Side-chain swaps in a minibinder against Nocardia spore-associated protein A

The target is spore-associated protein A from Nocardia, possibly a single domain of it.

Target sequence: MRTALLAAAAVATALTATATAPAADAAPVHQDGVVCFVHAIEPYKATAASIGAISFGFTIHCTGRPSWRTVTTKLWRFDLHDGRYYVHSERDDTSTEPDLETLYSASCTDAGILYQFHTEVVVNGFHGNWDHHSDNSDVVPLLC

Starting 79-residue binder: MKILIKEEQFDIDKDEEKLQELVEIMQEITGIDEEDILDFIFNQIEDDEEQTFANPDLVVKITKKDGIIYYKVYEKINN

The two are predicted to dock like this:
């Protein structure tokens, strides 16, 4: 719905960037201009057992250090039984490191149920101007 | 890990007192000047998108719809 339209807007953003081959120069480059790119890490398990924790997270790359930034990462769980999405885990990161990879661990209740998981990451940043980005990983089935 | 401590809604054009309260909360969290925070509230929030602001102690989640601001403040609890 609106979330799907936002994903379509992200595609439109990529299309509008085609006119400026030197993307770094096309970004608003001011004295304080910073551009960040975020990627949602597909959820995975080190062990397949239903009790095994789920790893999820993000990578981020910025052209410089933003003055303020919040990265919110959600592990979404889709329950095929009731057809609903749940936030299985949600984490915030407030680091301003220009290059960062963060992995979180979310526990499972050992219910033995196969759910569909994916990672959503949203970045709010400020560096002379406001900046907002998001990404969603592919969906993966994981026992939990 | 976090506890809801405040939940409010207000008309952005009519309730100056609640607007100023949100601005002060956001300044405490971000350290960003009031002028830029007002720019965010009025001009940078798209309807029905949740915006999150956090520091080590607090999380604020903001949604805007038809000129109405809805926001929640959470206190983080460390284990």
């Amino acid at each position: 719905m609106r979330t799907a339209l936002l994903a379509a807007a992200a595609v439109a953003t990529a299309l509008t960037a085609t006119a400026t081959a030197p993307a770094a120069d096309a970004a608003p480059v001011h004295q304080d201009g910073v551009v960040c790119f975020v990627h949602a890490i597909e959820p995975y398990k080190a062990t397949a057992a239903s009790i095994g924790a789920i790893s999820f997270g993000f990578t981020i790359h910025c052209t410089g250090r933003p003055s303020w930034r919040t990265v919110t990462t959600k592990l979404w769980r889709f329950d095929l039984h009731d057809g609903r999405y749940y936030v299985h885990s949600e984490r915030d990161d407030t680091s301003t490191e220009p290059d960062l990879e963060t992995l979180y661990s979310a526990s499972c209740t050992d219910a033995g149920i196969l759910y569909q998981f994916h990672t959503e990451v949203v970045v709010n940043g400020f560096h002379g101007n406001w900046d907002h980005h998001s990404d969603n990983s592919d969906v993966v089935p994981l026992l939990c | 890990m976090k506890i809801l401590i405040k939940e409010e809604q207000f008309d952005i054009d009519k309730d100056e007192e609640k607007l100023q309260e949100l601005v002060e909360i956001m300044q405490e969290i971000t350290g960003i000047d009031e002028e830029d925070i007002l720019d965010f509230i009025f001009n940078q929030i798209e309807d029905d998108e949740e915006q999150t602001f956090a520091n080590p102690d607090l999380v604020v989640k903001i949604t805007k719809k038809d000129g109405i601001i809805y926001y929640k403040v959470y206190e983080k609890i460390n284990n």

All structures and binding changes reported here are computed from modelled interfaces, and none is measured.

The first mutant, D36→I/F53→N/K61→R, is predicted to recognize the target far less well than the starting binder. In the starting design, D36 rests against target F126 and makes a backbone hydrogen bond to target W130, F53 packs against target W68 and W130, and K61 forms a salt bridge with target E90. The mutant has no reliable bound pose. A small polar asparagine probably covers two tryptophans poorly, although no swap is tested alone.

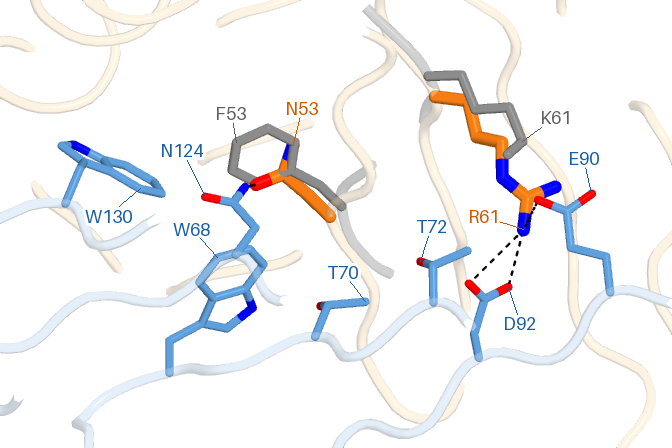
F53→N and K61→R near target W68, E90 and W130, with old side chains gray, new ones orange and target residues blue. Dashes in these pictures mark polar contacts in a single prediction; the text follows the consensus of the predictions, so the two can differ.

For E49→N/T52→F, the prediction is weaker binding. Binder loop residue 49 loses its faint contact with target H132. On the binder's second strand, F52 keeps the backbone hydrogen bond to target N124 and adds packing against target T72 and V122, while the pose moves. The added contact brings no net benefit, so the starting binder remains the working design.

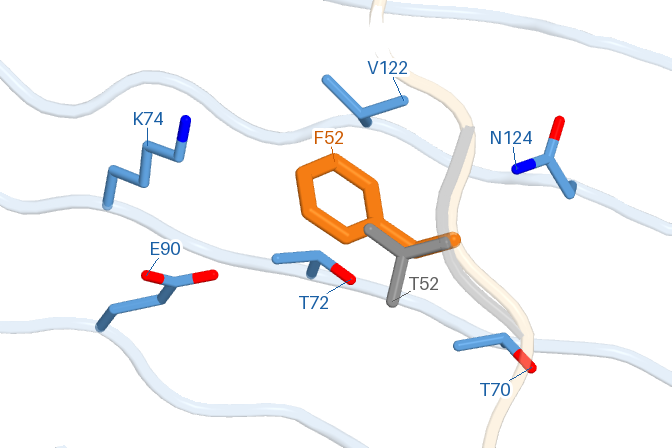
T52→F near target T72, V122 and N124, with the old binder laid onto the new pose.

With E46→D/F53→V/A54→V, the binder ranks below the working design in predicted binding. No dependable pose emerges. E46 has no lasting target contact, which points to the two strand swaps. Valine offers the target tryptophans less surface than F53, and its branching may crowd position 54, where alanine lies against target D92 and hydrogen-bonds through its backbone to target T70.

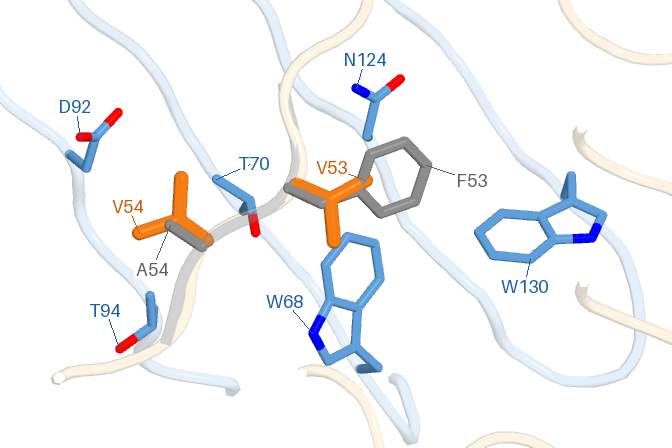
F53→V and A54→V near target W68, T70, D92 and W130, laid onto the earlier design's pose.

Should I32→T/D36→W be made, recognition is expected to deteriorate. Binder loop residue I32 sits against target W68, F126 and W130, with D36 of the second helix also touching F126. The mutant cannot be placed with confidence. Threonine may be too polar for this aromatic patch, or tryptophan too large for its edge.

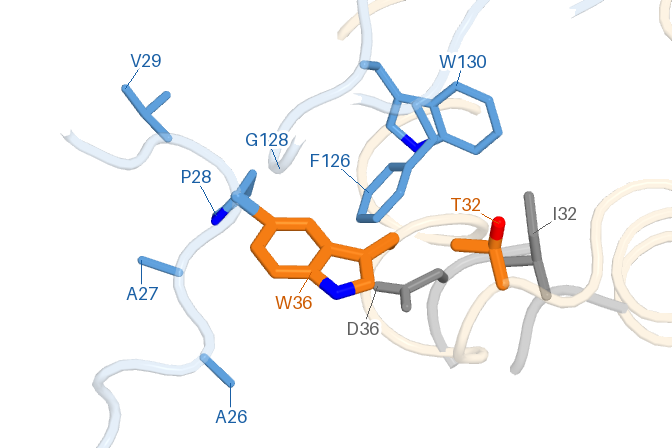
I32→T and D36→W near target F126, G128 and W130.

The outcome for E49→I/Q51→S/A54→W is much weaker predicted binding. The bound arrangement becomes uncertain, and E49's light touch on target H132 is the least of what is at stake. Binder Q51 hydrogen-bonds to target N124 and H132, which serine is probably too short to reach. Tryptophan at 54 also puts a large ring where the binder strand runs close to the target.

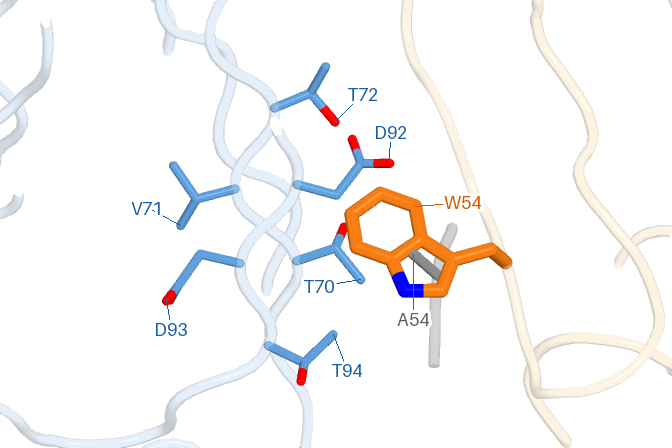
A54→W near target T70, D92 and T94.

With Q44→N/E46→K/F53→L, the binder ranks above the working design in modelled binding. N44, in the second helix, still rests on target W130, and residue 46 still has no stable target contact. L53 retains both target tryptophans, so a nonpolar side chain can serve here without a ring. The pose adjusts, and binder F40 gains contact with target N124. Credit cannot be divided among the swaps, and all three enter the working design.

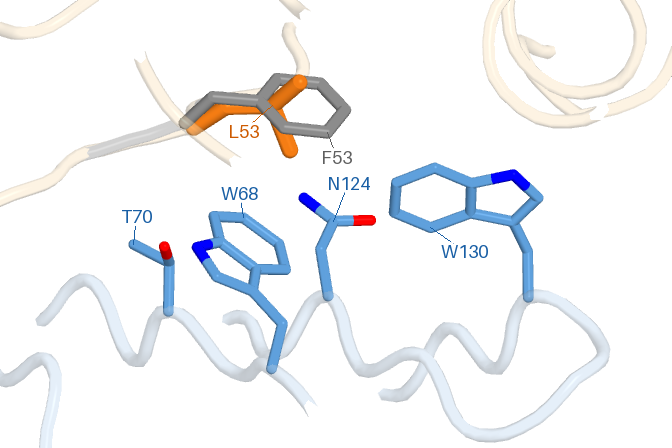
F53→L near target W68, T70 and W130.

Should I32→Y/A54→I/N55→Y be made, recognition is predicted to deteriorate sharply. No convincing pose results. All three side chains grow: at 32 against the target's aromatic patch, at 54 beside target T70 and D92, and at 55, which only grazes target T94. Crowding is a plausible cause.

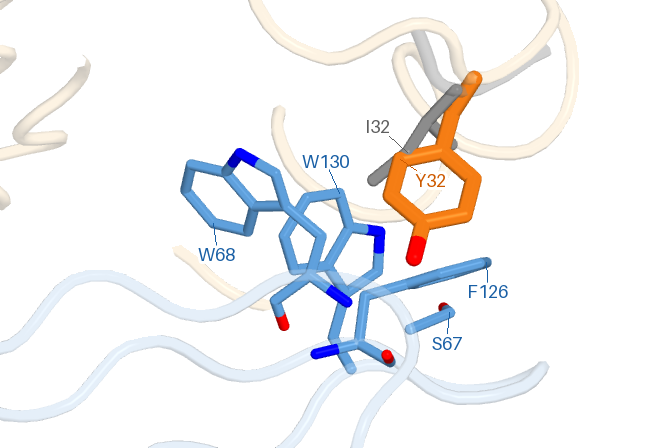
I32→Y near target W68, F126 and W130, laid onto the earlier design's pose.

For I45→L/Q51→R/T52→I, the model predicts stronger binding. Residue 45 makes no steady target contact in either form. R51 keeps the hydrogen bond to target N124 and packs against target H132 in place of bonding to it, while I52 preserves contact with target T72 and the backbone bond to N124.

Elsewhere, binder E49 now hydrogen-bonds to and rests on target H132, and A54 adds a backbone bond to target W68. Binder F40 leaves N124, and K61 is no longer close to the like charge of target K74. Better pairing along the strand may explain the gain, and this mutant becomes the working design.

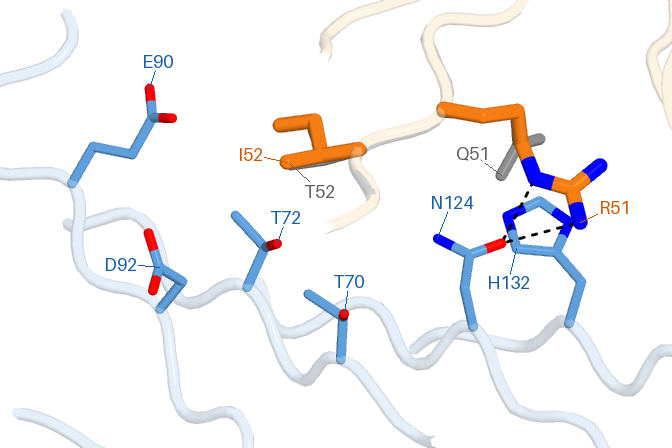
Q51→R and T52→I near target T72, N124 and H132.

With T30→S/R51→F/A54→P, predicted binding falls far below that of the working design. The mutant lacks a trustworthy pose, and each swap has a plausible cost. Serine drops a methyl group from T30, which touches target W68 from the first helix. Phenylalanine cannot make R51's side-chain hydrogen bonds, and proline removes the backbone NH at a position bonded to target W68 and T70.

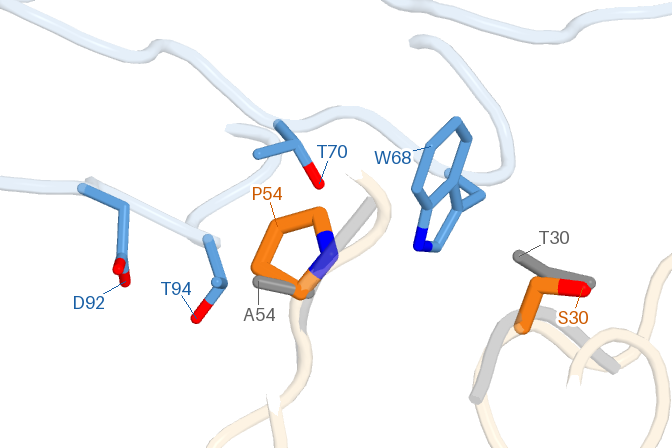
T30→S and A54→P near target W68 and T70, laid onto the earlier design's pose.

Should I32→V/I52→T be made, recognition is expected to improve. V32 stays on target F126 and W130 but gives up W68, and the restored T52 only brushes target T70, T72, D92 and N124. As the pose shifts, binder R51 gains a hydrogen bond to target H132, and binder K2 loses its salt bridge with target E90. Smaller side chains may let the binder seat better, though the contacts do not settle this. Both swaps are carried forward.

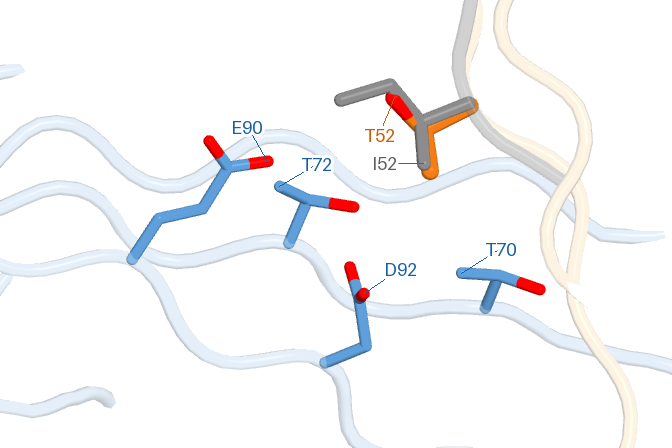
I52→T near target T70, T72 and D92.

The result for F40→M/K61→R is much weaker computed binding. M40, in the second helix, still packs against target W130, and R61, in the third strand, still pairs with target E90. However, the pose changes and binder R51 loses its hydrogen bond to target N124. These conservative swaps keep their own contacts but appear to disturb one elsewhere.

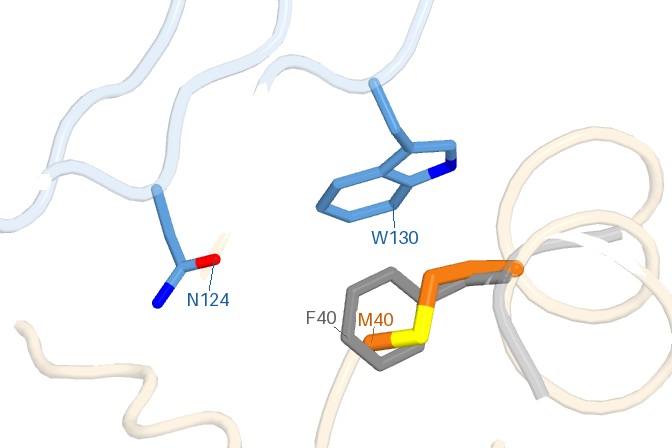
F40→M near target N124 and W130.

With Q27→L/N44→Y/T52→Y, the binder ranks far below the working design in predicted binding. Its placement is unresolved. Q27 has no consistent target contact, while the tyrosines replace small residues beside target W130 and target T72. Both aromatic swaps at 52 occur in poorer mutants, suggesting that a ring is unhelpful there, though neither is isolated.

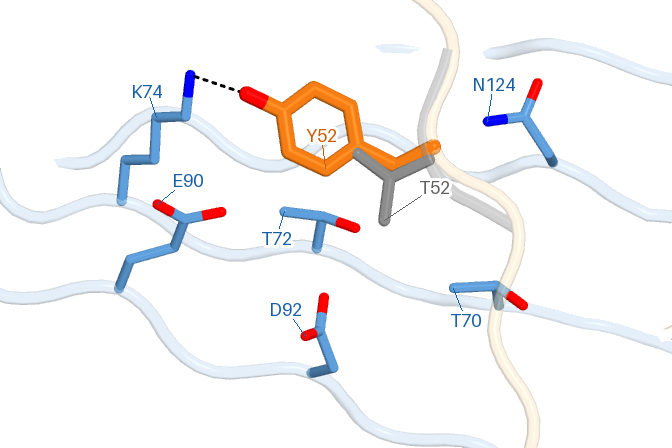
T52→Y near target T70, T72 and N124.

Should D36→E/E50→V/R51→K be made, modelled recognition deteriorates greatly. No reliable pose is found. Valine cannot maintain binder E50's salt bridge with target K74. Lysine keeps the charge at 51 but lacks arginine's flat, branched tip, which probably helps it engage target N124 and H132 together. Glutamate lengthens the side chain beside target F126.

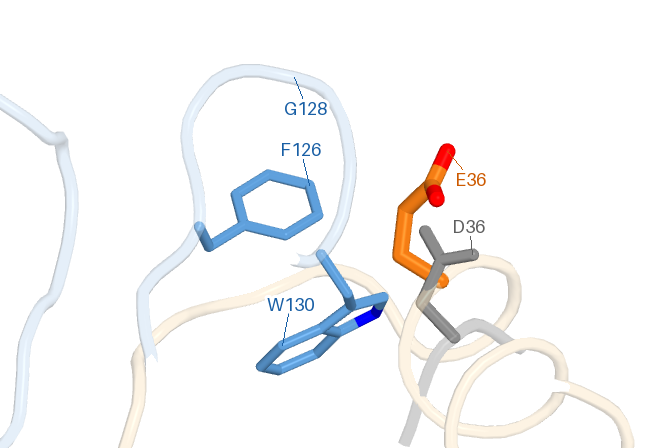
D36→E near target F126, G128 and W130.

For K2→R/Q27→R/N55→I, the prediction is far weaker binding. R2, in the binder's first strand, turns faint contacts with target E90 and D92 into salt bridges. R27 makes no lasting contact, I55 only skims target W68 and T94, and the pose moves. The contacts do not explain the loss, but the new salt bridges evidently fail to prevent it.

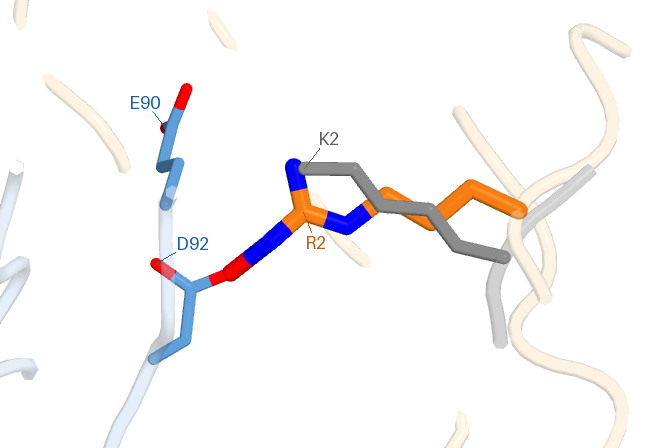
K2→R near target E90 and D92.

With I29→L/T30→I/L53→A, the binder ranks far below the working design in expected binding. In the first helix, L29 packs more fully against target W68, and I30 reaches both W68 and target W130. A53 still touches W68, and binder K2 regains target E90 in a shifted pose. The extra helix contacts may not compensate for shrinking leucine to a single methyl group.

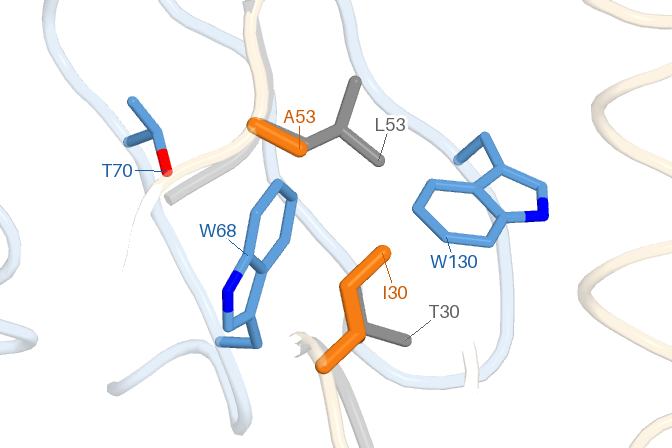
T30→I and L53→A near target W68 and W130.

Should V32→S/E49→N be made, recognition is predicted to fall steeply. S32 scarcely meets target F126 and W130, against which valine packs, and N49 loses contact with target H132. The pose shifts and binder T30 reaches W130, but this apparently cannot replace what the two loop residues provided.

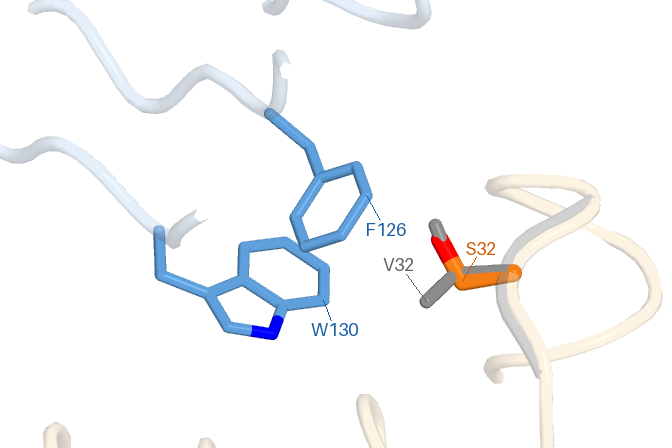
V32→S near target F126 and W130, with the old binder laid onto the new pose.

The outcome for D33→Y/R51→Q/A54→V is much weaker predicted binding. The mutant has no well-defined pose. D33 has no steady target contact, and glutamine at 51 bonded to target N124 and H132 in earlier designs, so suspicion falls mainly on valine disturbing the backbone bonds to target W68 and T70. Every mutant that replaces A54 loses a reliable pose, although each carries other swaps.

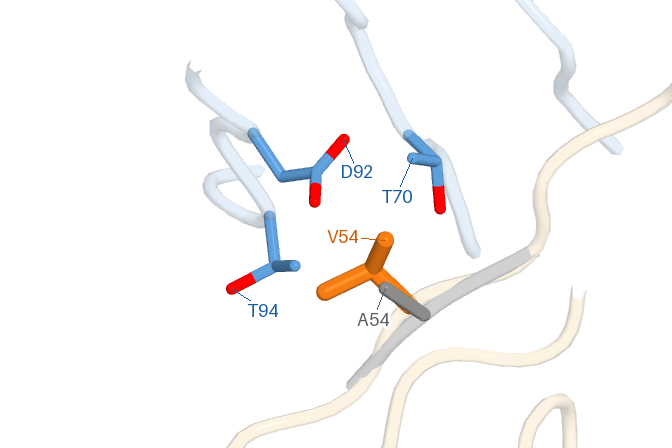
A54→V near target T70, D92 and T94, laid onto the earlier design's pose.

The best design is the working design reached with I32→V/I52→T. It differs from the start by I32→V/Q44→N/I45→L/E46→K/Q51→R/F53→L, is predicted to bind far better, and has a confidently modelled interface.

Final sequence: MKILIKEEQFDIDKDEEKLQELVEIMQEITGVDEEDILDFIFNNLKDDEERTLANPDLVVKITKKDGIIYYKVYEKINN

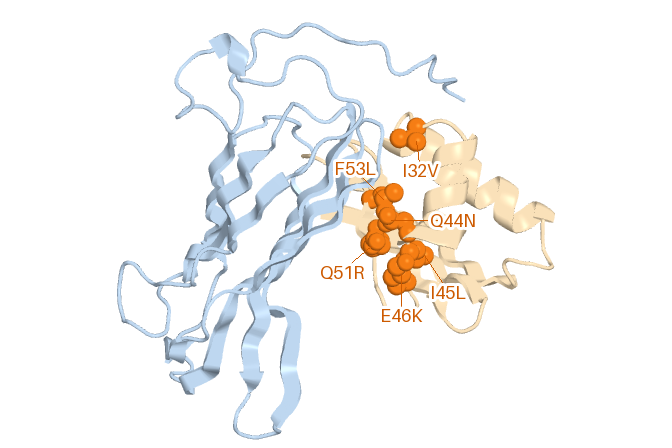
The final complex, with the target pale blue, the binder pale orange and side chains that differ from the start as orange spheres.

The predictions favor a binder that covers the target's aromatic patch with closely fitting side chains: T30 and L53 on target W68, V32 and D36 on target F126 and W130, and F40 and N44 on W130. Positions 32 and 53 appear to need moderately sized nonpolar residues. Along the second strand, the predictions favor a compact threonine at 52, alanine at 54 for backbone bonding to target W68 and T70, and arginine at 51 to bridge target N124 and H132, with E49 alongside H132. Binder E50 and K61 supply opposite charges to target K74 and E90.

Because the swaps are always grouped, the cautions are inferences. The predictions disfavor polar residues at 32, small or polar residues at 53, rings at 52, anything larger than alanine at 54, and replacements of D36, E49 or K61. Extra packing or salt bridges do not by themselves raise predicted binding.